Side-chain choices in a nanobody against a putative bacterial endonuclease

A phenylalanine on a helix of the target, a putative endonuclease from bacteria, marks the site considered here. Valine and isoleucine side chains extend the nonpolar surface from that helix onto the neighboring strands, among several charged residues.

The target sequence is: MRNWYIYLLRCKDNSLYTGITTDVERRFKEHKEGKGAKYTKAKGVINIEKIFSVENKSTALKLEYKIKKLTKKYKEILIKYDKSIVDFFS

The starting nanobody is: EVQLVESGGGLVQPGGSLTLSCAASGFDIIFYNLAWYRQAPGKKRELVAYIRLSGIIDYMKSVKGRFTISRDNAKNSVYLQMNSLRAEDTAVYYCAAKGYIRPVKYWGQGTLVTVSS

Here is the predicted structure of the unmutated complex.
């Protein structure tokens, strides 16, 4: 019924934060207001740079974990990736 | 109500320039990839320029170096600067917002660009 999304945020120190949500607009607003996560509150949020849709929460959690393990270099490659996030890791 | 409204089309001589604008209402473009498409008489609609959330841009081969897509998230608008226009650029130009999954989620109504002497 509800879609799950994985998103990457650009922080003011040029780092990338990864999260999951069912509502990207609401979650981004929370991050911008310093109500999203300790990391993004401390770093400050510039913009949302990538959104992927996935089938369900289990898939979102698994892929979020894999993305968080990536180096900065590969997260930057992921931002440019236009195909399915599942294909990226296959 | 969700709308994309294009403006800036018109008649222009070969070698001339035009700036197309597309104003979005009812949604925030910051969450969308944005594109310009065009459709000439008797041809299929084709992607002209594409700007991602990240700001990474792609152009079709024939317009690269002549056209520039840009977005202004604060004004909720996307632009196409068209320089060195040619007769082959004559078409109706459409603004589009692409969601997280294809196909295109929102379309504009189109603006006519005619390049003629």
């Amino acid at each position: 019924m509800r879609n799950w999304y994985i998103y990457l945020l650009r922080c003011k120190d040029n780092s990338l934060y990864t999260g999951i949500t069912t509502d990207v607009e609401r979650r981004f607003k929370e991050h911008k207001e310093g109500k999203g996560a300790k990391y993004t509150k401390a770093k400050g949020v510039i913009n949302i740079e990538k959104i992927f849709s996935v089938e369900n929460k289990s898939t979102a959690l698994k892929l979020e974990y894999k993305i968080k393990k990536l180096t900065k270099k590969y997260k930057e490659i992921l931002i440019k990736y236009d195909k399915s996030i599942v294909d990226f890791f296959s | 109500e969700v709308q994309l409204v294009e403006s800036g089309g018109g008649l222009v001589q070969p070698g001339g320039s035009l700036t197309l604008s597309c104003a979005a209402s009812g949604f925030d473009i910051i969450f969308y990839n944005l594109a310009w498409y065009r459709q000439a008489p008797g041809k299929k609609r084709e992607l002209v320029a594409y700007i991602r959330l990240s700001g990474i841009i792609d152009y079709m081969k024939s317009v690269k170096g002549r056209f520039t897509i840009s977005r202004d998230n604060a004004k909720n608008s996307v632009y196409l600067q068209m320089n060195s226009l040619r007769a082959e650029d004559t078409a109706v130009y459409y603004c589009a917002a692409k969601g997280y999954i294809r196909p295109v989620k929102y379309w504009g109504q189109g603006t006519l660009v005619t390049v003629s002497s």

All structures and outcomes below come from computational prediction rather than measurement, and real binding may differ. Residues are numbered sequentially along each chain, not by an antibody scheme.

The nanobody uses all three binding loops. In CDR1, I30 lies against the target's phenylalanine, F28, while F31 nestles among target V24, E25, F28 and I48. In CDR2, R52 forms a salt bridge with target D82, L53 and S54 meet the strand around target E49, and I56 rests on target K80. In CDR3, Y100 covers target Y5, V24 and I51. Each candidate is made from, and compared with, the incumbent, the best design so far.

Y100P is about as good a predicted binder as the starting design. Proline keeps the contact with target I51, gives up Y5 and V24, and picks up F52. The aromatic ring therefore seems dispensable, but the mutation brings no clear gain and is not kept.

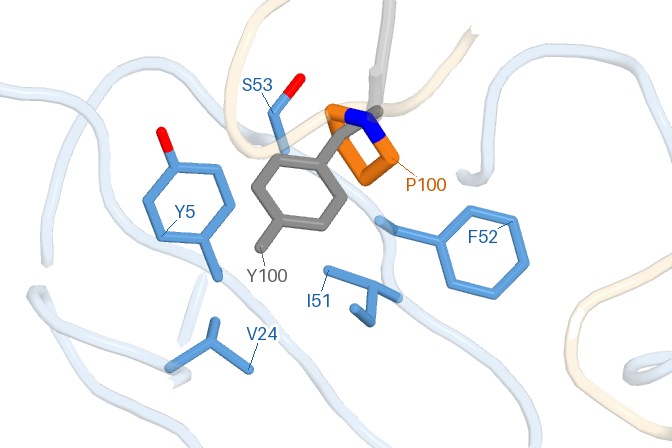
Y100P, with the old side chain in gray, the new one in orange, and target Y5, V24, I51, F52 and S53 in blue. Throughout, dashed lines are the polar contacts of just the one model drawn; only those that persist from model to model count as bonds in the text.

G99S gives a better predicted binder and becomes the incumbent. Neither residue at this CDR3 position makes a lasting contact with the target, so contacts do not explain the gain. Serine is less flexible than glycine and may steady the loop.

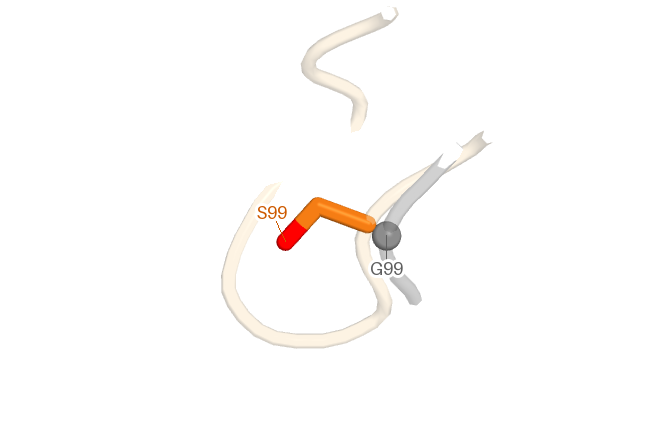
G99S, with no target residue close enough to be drawn.

I30L/R52S/I101L is a far poorer predicted binder, and cannot be placed reliably on the target. It reshapes the side chain against target F28, removes the charge paired with D82, and alters a CDR3 residue that grazes target Y5 and S53. These effects cannot be separated.

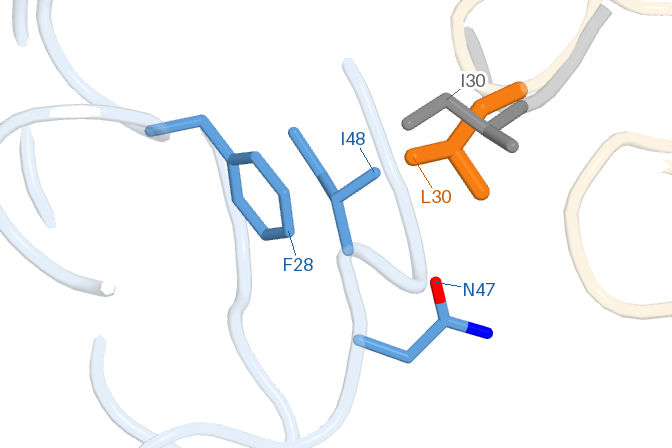
I30L beside target F28, N47 and I48.

With F31M, the nanobody becomes a much poorer predicted binder. The incumbent's phenylalanine spans target V24, E25 and F28 on the helix and I48 and I51 on the strand, whereas the variant has no dependable binding orientation. Methionine is also nonpolar, but its flexible chain probably cannot replace a flat ring.

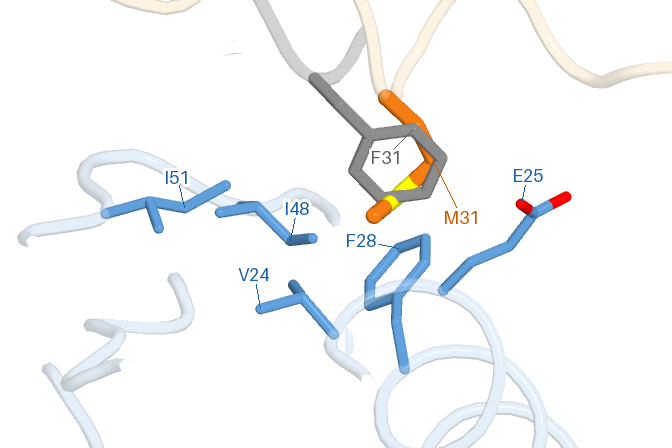
F31M among target V24, E25, F28, I48 and I51.

R52T yields a far poorer predicted binder. Short, neutral threonine cannot reproduce the salt bridge to target D82, and the complex becomes uncertain. Because this mutation stands alone, it suggests that arginine's charge, reach or both matter.

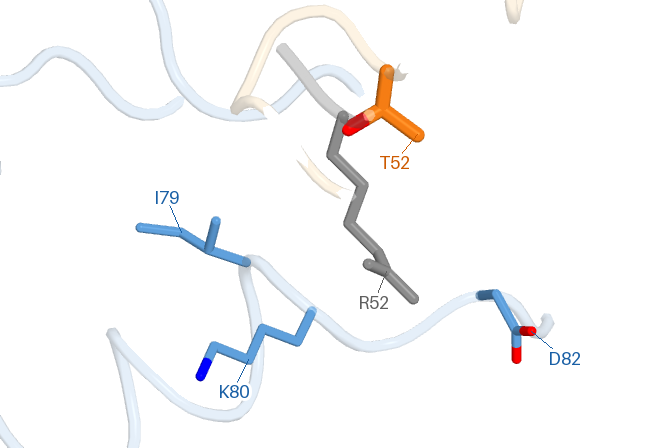
R52T near target I79, K80 and D82.

The L53Y candidate is a much poorer predicted binder. Leucine lies along target E49, K50 and I51, but no clear placement emerges with tyrosine. The longer, rigid side chain may not fit against this strand.

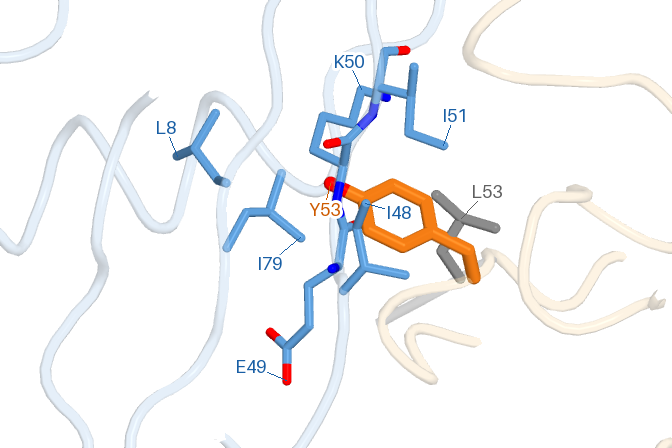
L53Y, overlaid on the incumbent's pose, near target I48, E49, K50 and I51.

F31Y makes a far poorer predicted binder. Only a hydroxyl is added to the ring lying between target V24, F28 and I48, yet the binding geometry is no longer well defined. A plausible cause is the cost of crowding a polar group into largely nonpolar surroundings.

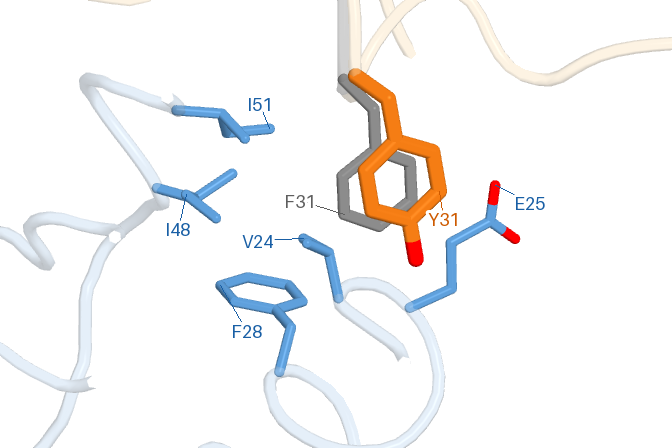
F31Y, overlaid on the incumbent's pose, among target V24, F28, I48 and I51.

F31W produces a much poorer predicted binder. Tryptophan preserves aromatic character, but no trustworthy contacts replace those of phenylalanine with the target's helix and strand. Together with methionine and tyrosine, it suggests that this spot selects for a particular size and shape.

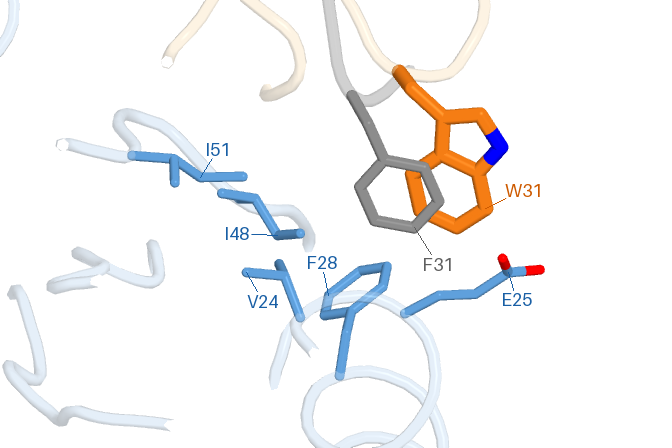
F31W with target V24, E25, F28, I48 and I51.

The combination F31W/I56Y/I101M is a far poorer predicted binder. It changes the residues facing target F28, K80 and Y5, respectively, and leaves the nanobody's position unresolved. F31W alone causes a large loss, so little can be inferred about its companions.

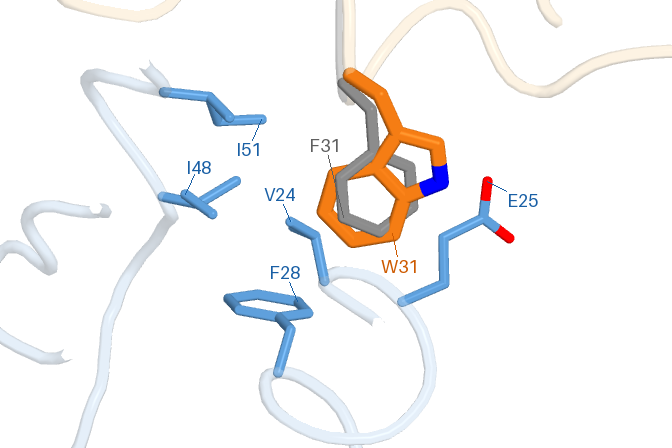
F31W, overlaid on the incumbent's pose, near target V24, F28 and I48.

S54H results in a much poorer predicted binder. Serine sits against target E49, while the histidine variant finds no convincing fit. This part of CDR2 may approach the strand too closely to admit a ring.

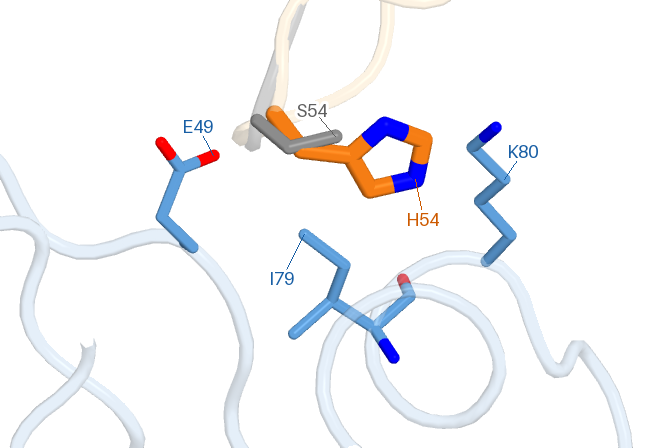
S54H beside target E49, I79 and K80.

R52D/K98R/Y100E is a far poorer predicted binder, with no reliable arrangement on the target. In the incumbent's geometry, aspartate would face the like charge of target D82, and glutamate would bring charge to nonpolar target V24 and I51. K98R conserves a positive residue that only brushes D82. Either acid could be harmful, although neither is tested alone.

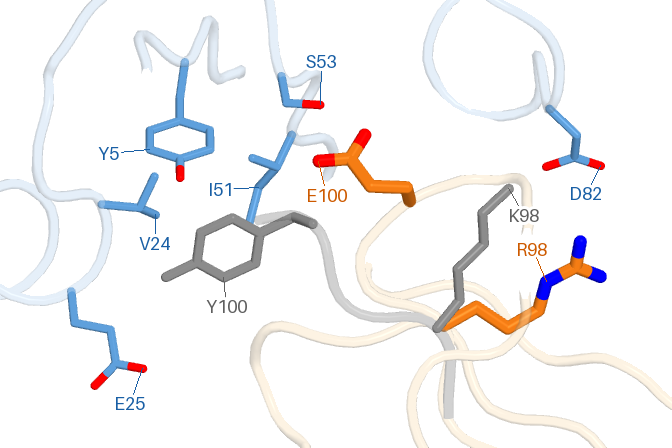
Y100E and K98R, overlaid on the incumbent's pose, with target Y5, V24, I51 and D82.

I57T is a better predicted binder, and the mutation joins G99S in the incumbent. Neither isoleucine nor threonine at this CDR2 position consistently touches the target, so the contacts offer no explanation. Threonine keeps a branched shape while adding polarity, which may suit the nanobody's own surface.

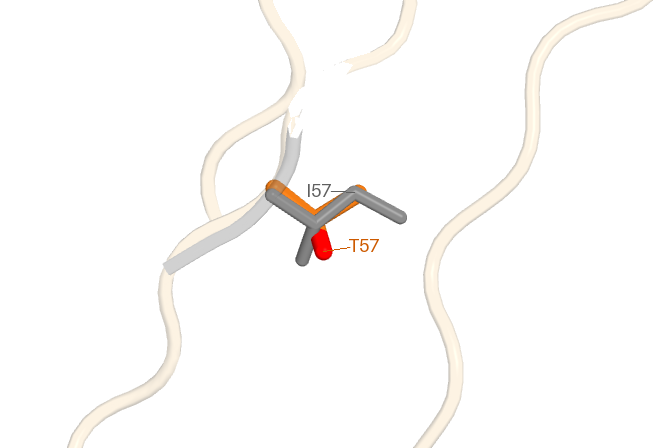
I57T, with no target residue near enough to show.

On this incumbent, S54R gives a far poorer predicted binder. Arginine could in principle pair with target E49, which serine touches, but no credible complex results. A nearby opposite charge is probably of little use without room for the side chain.

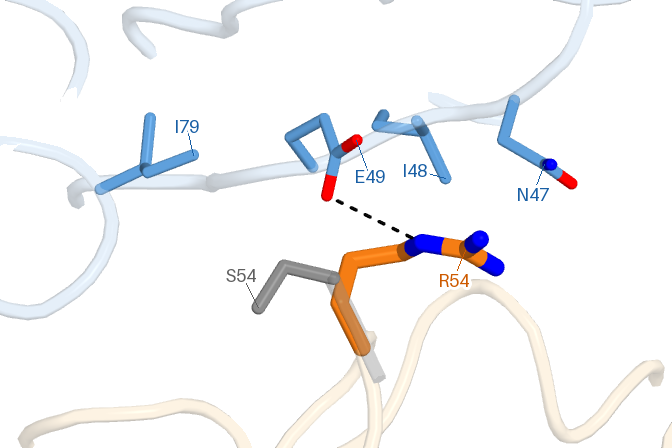
S54R near target N47, I48, E49 and I79.

S54H, now in the presence of I57T, again makes a much poorer predicted binder. Serine's contact with target E49 gives way to an uncertain placement. The same result in two backgrounds supports the inference that space here is limited.

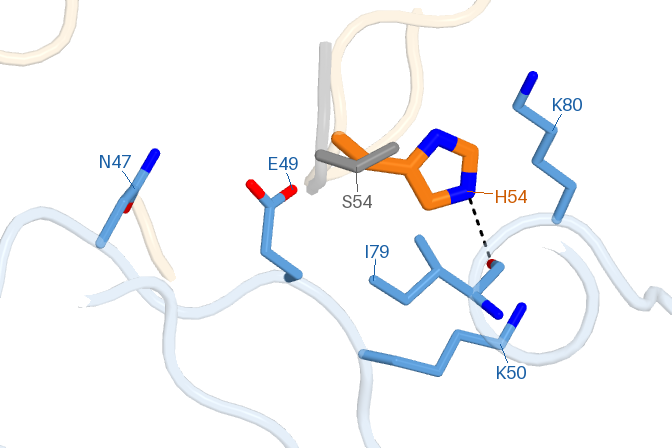
S54H with target N47, E49, K50, I79 and K80.

F31M/R52L/S54G yields a far poorer predicted binder, whose interface cannot be assigned with confidence. It removes the ring beside target F28, the charge facing D82 and the small side chain against E49. Since F31M is damaging by itself, the candidate does not show whether glycine is tolerated.

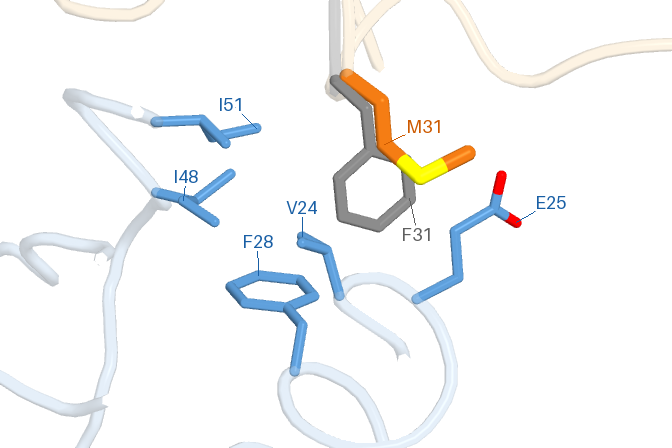
F31M, overlaid on the incumbent's pose, among target V24, F28, I48 and I51.

Introducing I30W makes the nanobody a much poorer predicted binder. Isoleucine leans on target F28, and although tryptophan might seem able to stack on that ring, the variant has no well-supported orientation. Its bulk may disturb the fit of CDR1.

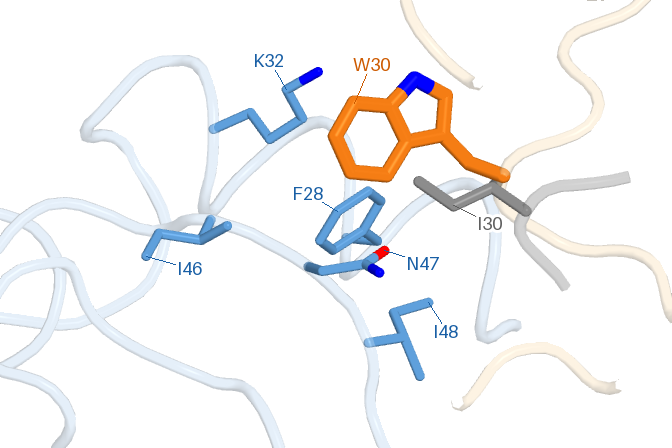
I30W beside target F28, K32, I46, N47 and I48.

I56F/Y100P/I101V is a better predicted binder and becomes the incumbent. F56 retains the contact with target K80, whose hydrocarbon stem can support a ring. P100 touches only target I51, but V101 settles against target Y5, I51, F52 and S53, where isoleucine merely skimmed Y5. Proline and the smaller valine may let CDR3 lie closer to the strands. Y100P alone made little difference in the starting design, and no single mutation can be credited here.

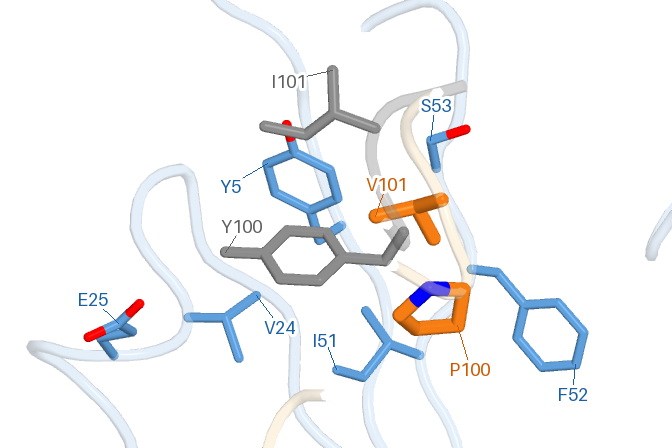
I101V and Y100P with target Y5, V24, I51, F52 and S53.

The best design overall thus carries I56F/I57T/G99S/Y100P/I101V. It is a far better predicted binder than the start, although its modelled interface is only moderately certain.

Its sequence is: EVQLVESGGGLVQPGGSLTLSCAASGFDIIFYNLAWYRQAPGKKRELVAYIRLSGFTDYMKSVKGRFTISRDNAKNSVYLQMNSLRAEDTAVYYCAAKSPVRPVKYWGQGTLVTVSS

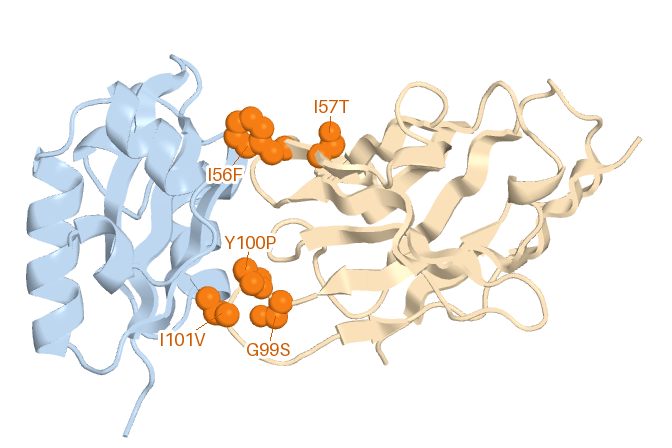
The final complex, with the target in pale blue, the nanobody in pale orange, and side chains that differ from the start as orange spheres.

Against this target, the predictions favor a binder with isoleucine at position 30 and phenylalanine at 31, fitted to the nonpolar surface around target F28. In CDR2 they favor R52 opposite target D82, a small serine at 54 beside target E49, and leucine at 53, which in the final design lies against target I48, E49 and I51 and makes a backbone hydrogen bond to N47. Isoleucine or phenylalanine at binder position 56 can cover target K80. Compact P100 and V101, in company with F56, suit the surface around target I51, while T57 and S99 help without steady contact. The changes to avoid in the binder are extra bulk at 30, 53 or 54, loss of the arginine at 52, and even conservative replacements of F31.